The starting design is a nanobody (VHH) modelled against a DUF7660 family protein from Tautonia. Its three CDR loops rest on the target's helices and an adjoining loop, while its framework helps cradle the target's N-terminal tail.

Target sequence: MNLPESAQSRADLVEHIRSLLDDLDANEAEWENSALGDFLEALAAWLTDCGKASPRNDEGVIDPDRPSWQLFASALSAARVYE

Starting design: QVQLVESGGRLVQTGGSLRLSCAASGDTLLTEVMGWFRQAPGKEREFVAAIGWYGGSTYYADSVAGRFTISRDNAKNTVALQMNSLKPEDTAIYYCAAQSILPPGALRDYWGQGTQVTVSS

Numbering is sequential along each chain. The binder's F37 and F47 cover target L3 in the tail, CDR2's Y54 lies against target H16, S19 and L20, and CDR3's I101 and P104 meet target W46. All structures and effects on binding described here come from computation rather than experiment.

## Variant 1: G35R and A106D

The binder with G35R and A106D is predicted to fall far short of the starting design. Originally, G35 in CDR1 grazes target L3, and A106 in CDR3 rests against target P55 and E59. Arginine may crowd the tail and aspartate may repel E59, but there is no reliable pose to check either idea against.

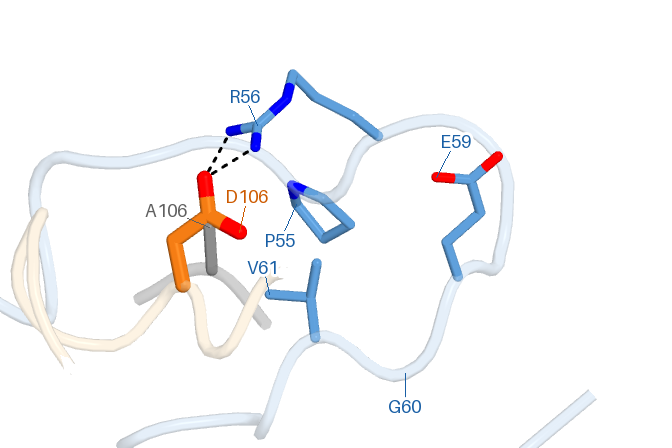
A106D beside target P55, R56 and E59, with the old side chain gray, the new one orange and target residues blue. Dashes in these pictures mark polar contacts in a single prediction; the discussion ignores those that don't recur across predictions.

## Variant 2: Y54N

Y54N is likely neutral for binding, so the starting design remains the running best. Asparagine only brushes target S19, giving up tyrosine's packing and its hydrogen bonds to target S19 and R80. New contacts elsewhere, including binder W53 against target S19, may compensate.

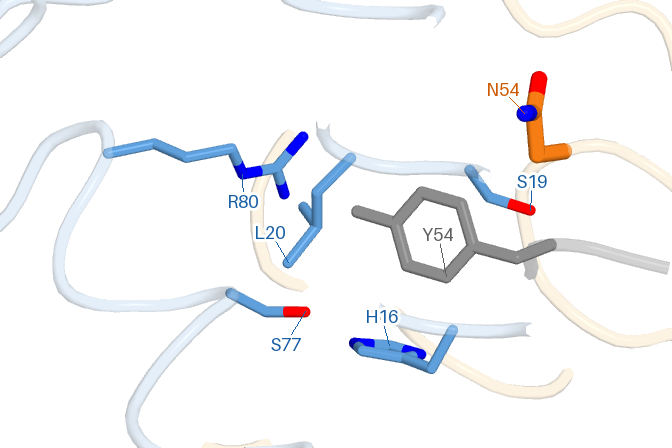
Y54N among target H16, S19, L20 and R80.

## Variant 3: G35Y, G55I and Q99L

For the G35Y, G55I and Q99L variant, we'd expect much weaker binding than the running best's. The two glycines lightly touch target L3 and E15, respectively, and Q99 lies against target L3. The variant has no dependable pose. Both glycine sites may lack room for bulk, though the three effects cannot be separated.

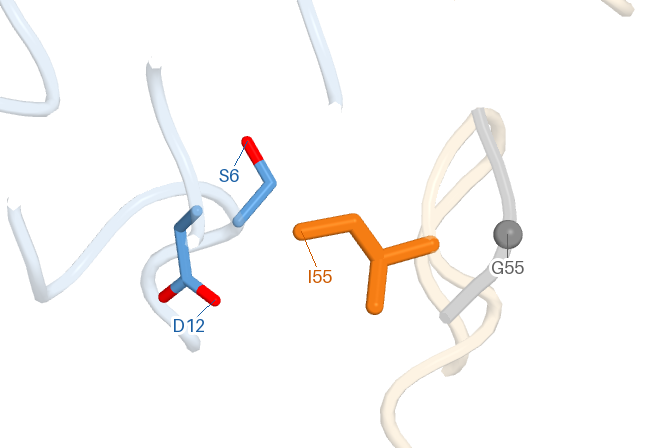
G55I near target S6 and D12.

## Variant 4: G56R, I101F and L102V

With G56R, I101F and L102V, the binder is predicted to underperform the running best badly. Beforehand, G56 skims target E15, I101 fits against target W46, I62 and S74, and L102 meets target Y82. Reshaping the CDR3 pair could spoil that fit, but the new pose is too uncertain to tell.

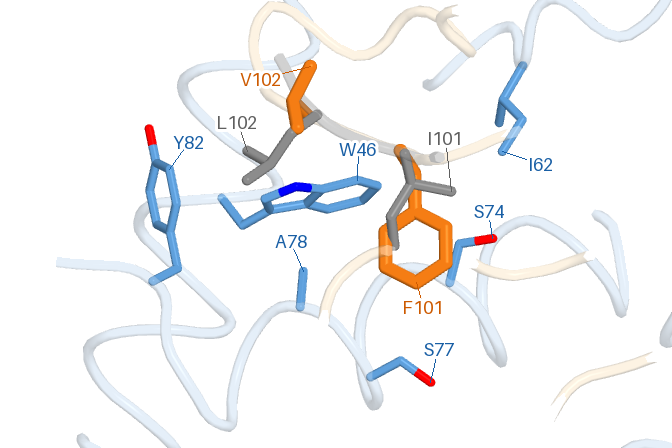
I101F and L102V with target W46, I62, S74 and Y82.

## Variant 5: Y54F and S57F

Together, Y54F and S57F are likely beneficial for binding, and both enter the running best. F54 loses tyrosine's hydrogen bonds but extends its packing from target H16, S19 and L20 to D23 and R80. Position 57 trades hydrogen bonds to target S6 and D12 for ring contact with S6. Broader CDR2 packing may outweigh polar bonds that compete with water.

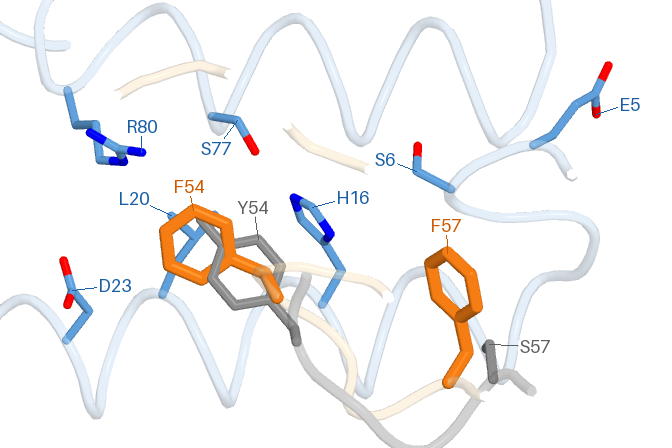
Y54F and S57F with target S6, H16, L20, D23 and R80.

## Variant 6: Q99R

For Q99R, we'd expect stronger binding than the running best's, and it is carried forward. This CDR3 glutamine only grazes target L3 and Q70. Arginine hydrogen-bonds to the target's L3 backbone and lies along L3, V61 and I62, suggesting that its length lets it bridge tail and loop. The pose also shifts: binder I101 gains a backbone hydrogen bond to target W46, while binder L29 and L30 lose contacts.

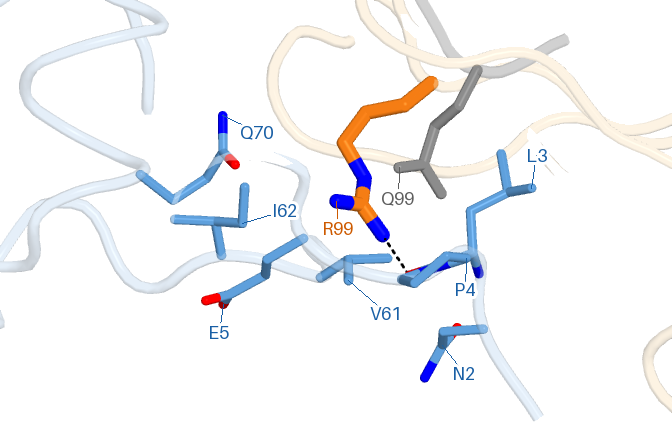
Q99R among target L3, V61, I62 and Q70.

## Variant 7: L30M, I101L and L102K

The binder with L30M, I101L and L102K is predicted to outbind the running best and takes its place. Where L30 only skims the target, M30 settles against target V81 and Y82. L101 keeps the backbone bond to target W46 and adds target S74 to its packing on S77 and A78. K102 gives up leucine's contacts with target A78, V81 and Y82. Methionine may take over part of that patch, though no mutation can be credited alone.

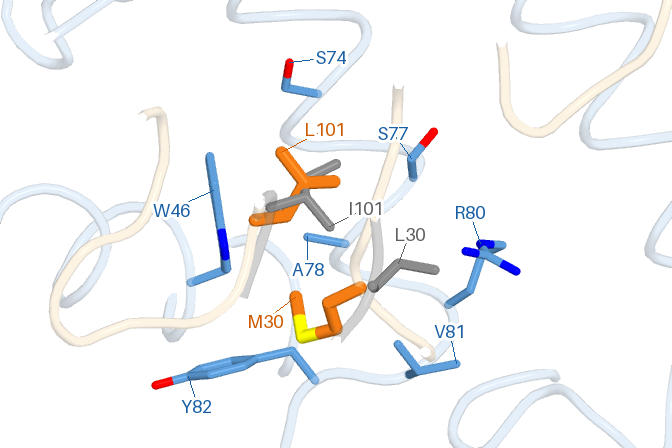
I101L and L30M with target W46, S74, V81 and Y82.

## Variant 8: M34L and G56F

M34L with G56F is likely neutral relative to the running best, and neither is kept. Either residue at 34 just brushes target L3. G56 has no consistent contact, and F56 only grazes target E15 and S19, so its ring probably buries little surface.

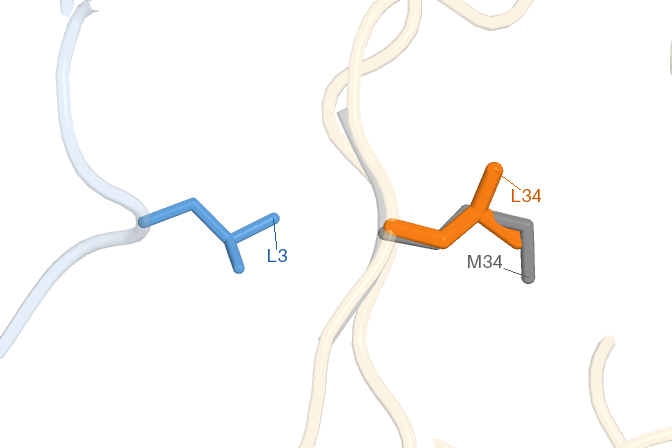
M34L beside target L3.

## Variant 9: F54Y

For F54Y, we'd expect binding to be weaker than the running best's. The ring keeps target S19 and D23 but loses its packing against H16 and L20. This reversal isolates a single hydroxyl, which may be awkward to accommodate where phenylalanine sits.

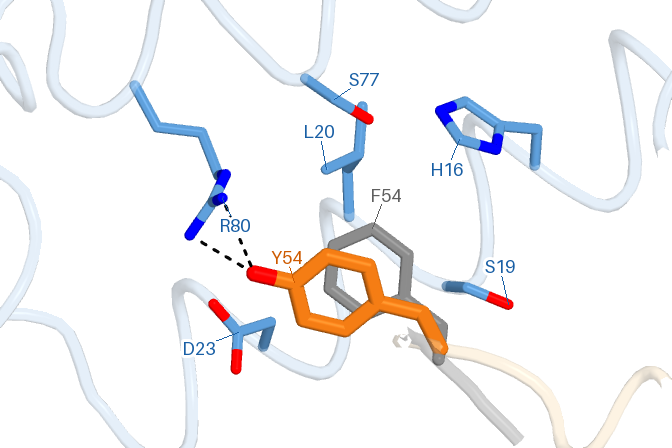
F54Y among target H16, S19, L20 and D23.

## Variant 10: F54K, Y59I and P104V

The binder with F54K, Y59I and P104V trails the running best by a wide predicted margin. K54 forms a salt bridge with target D23 but abandons H16, S19 and L20. I59 still meets target P4, and position 104 remains peripheral. Binder L101 also loses its bond to target W46. One new charge pair apparently cannot repay these combined losses.

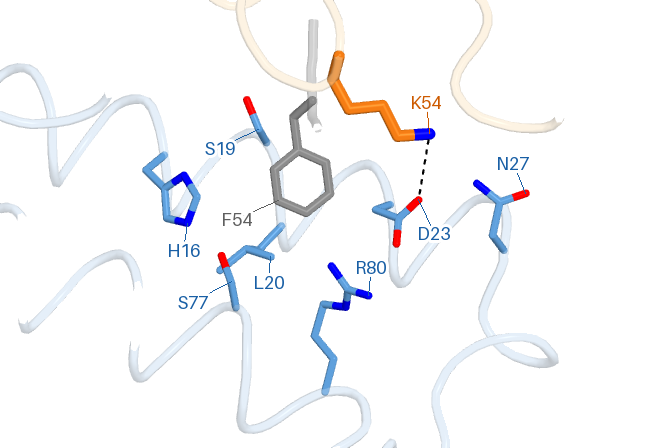
F54K with target H16, S19, L20 and D23.

## Variant 11: F57D and L107M

The pair F57D and L107M is likely detrimental to binding. D57 retains only a light touch on target S6, where the ring covers P4 and S6. In CDR3, M107 keeps target W46 and I62 and gains S74, but loses C50 and the backbone hydrogen bond with V61. Either site could account for the decline.

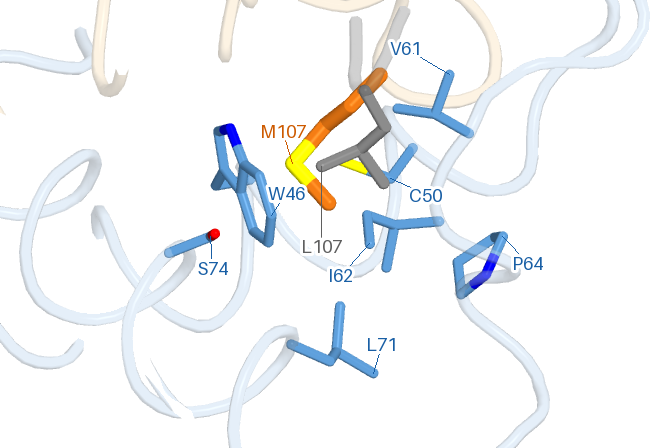
L107M among target W46, C50, V61, I62 and S74.

## Variant 12: R99L and D109V

For R99L with D109V, we'd expect far weaker binding than the running best's. Both original side chains hydrogen-bond to the backbone of target L3, which neither replacement can do. V109 still rests on L3, but L99 hardly reaches it, suggesting that nonpolar contact alone holds the tail poorly.

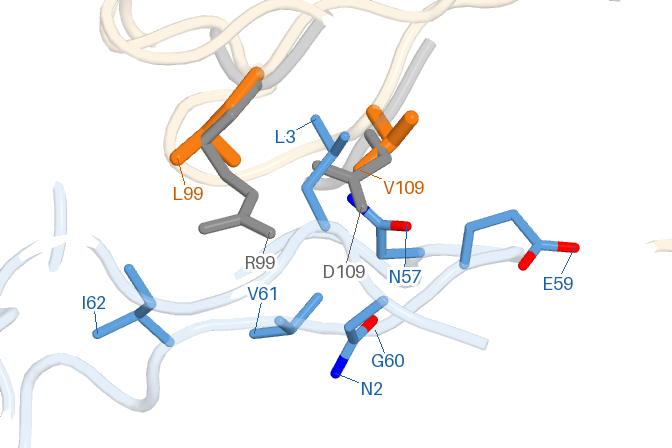
R99L and D109V with target N2, L3, V61 and I62.

## Variant 13: L107Q

The binder with L107Q is predicted to underperform the running best. Leucine nestles against target W46, C50 and I62 and pairs its backbone with target V61, whereas glutamine makes no lasting contact. The two are similar in size, so the polar amide is probably a poor match for this hydrophobic patch.

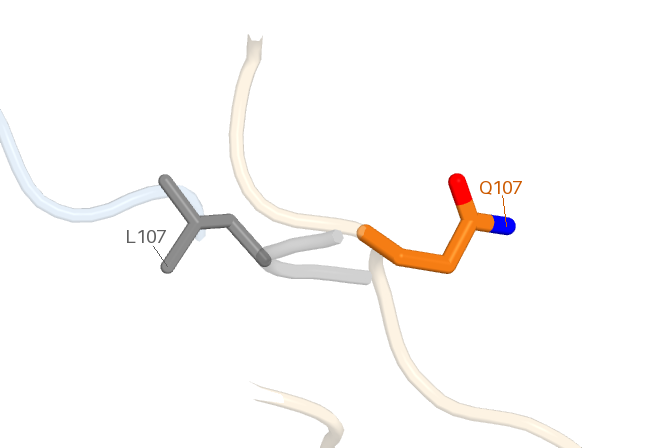
L107Q, with the previous binder superimposed on the new pose.

## Variant 14: A97P and R99H

A97P with R99H is likely very damaging to binding. P97 preserves alanine's contact with target L3, but the shorter H99 loses arginine's hydrogen bond to L3 and its reach to target V61. Binder L107's backbone bond to V61 also disappears. Proline may additionally strain the base of CDR3.

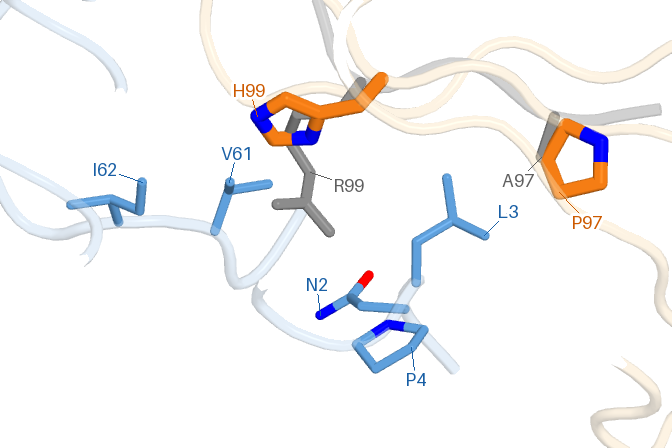
R99H and A97P with target L3, P4, V61 and I62.

## Variant 15: F54Y, F57S and R99Q

For F54Y, F57S and R99Q, which restore three starting residues, we'd expect much weaker binding than the running best's. Y54 hydrogen-bonds to target R80 but loses packing on H16, S19 and L20. S57 has no stable contact, and Q99 merely grazes the tail. The losses agree with the single mutations at 54 and 99 in variants 9 and 6.

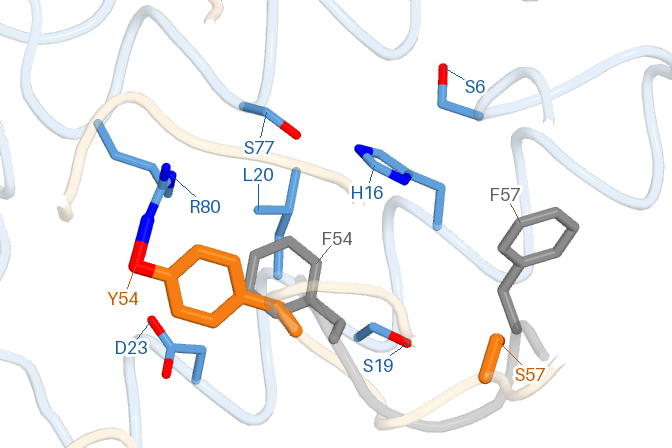
F54Y and F57S with target S6, H16, L20, D23 and R80.

## Variant 16: M30L and G35R

The binder with M30L and G35R is predicted to lag far behind the running best. L30 exchanges target Y82 for A78 while keeping V81. Replacing a glycine that skims target L3, R35 forms a salt bridge with target E5, as does binder R99. However, binder V33, F37 and A50 each lose a tail contact, suggesting that bulk at 35 unseats the tail.

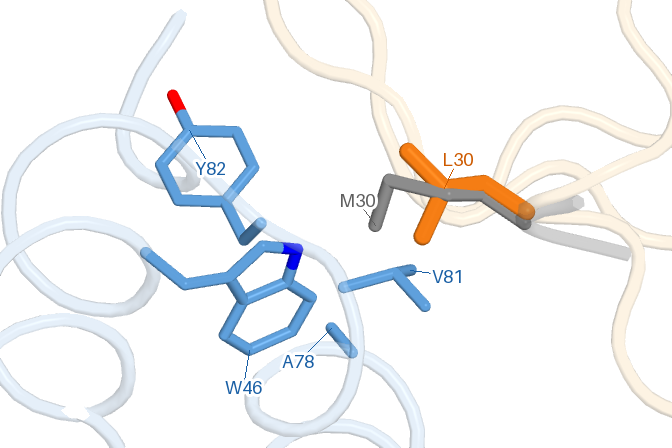
M30L near target W46, A78, V81 and Y82.

## The final design

The overall best is variant 7, carrying L30M, Y54F, S57F, Q99R, I101L and L102K. Its interface is confidently modelled, and its predicted binding is far better than the starting design's.

Final sequence: QVQLVESGGRLVQTGGSLRLSCAASGDTLMTEVMGWFRQAPGKEREFVAAIGWFGGFTYYADSVAGRFTISRDNAKNTVALQMNSLKPEDTAIYYCAARSLKPPGALRDYWGQGTQVTVSS

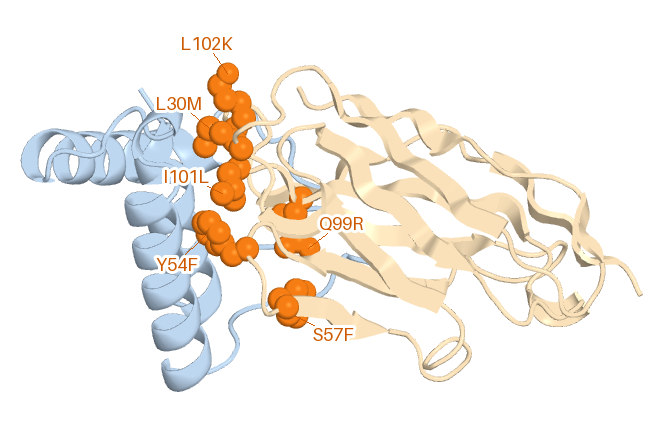
The final complex, with the target pale blue, the binder pale orange and the mutated side chains as orange spheres.

The predictions favor a binder that grips the target's tail while covering its helices. At the tail, they favor R99 and D109 for hydrogen bonds to the target's L3 backbone, with the binder's aromatic F37, F47, F57 and Y59 packed nearby. On the helical side, they favor nonpolar side chains: F54 against target H16 and L20, L107 against target W46 and I62, L101 against target S74 and A78, and M30 against target V81 and Y82. Single mutations support F54, R99 and L107, while the rest depend on contacts or grouped changes.

The predictions discourage adding a hydroxyl to F54, shortening R99 or putting a polar amide at 107. They also suggest keeping G35 small, although it is never mutated alone, and avoiding new salt bridges that come at the cost of established packing.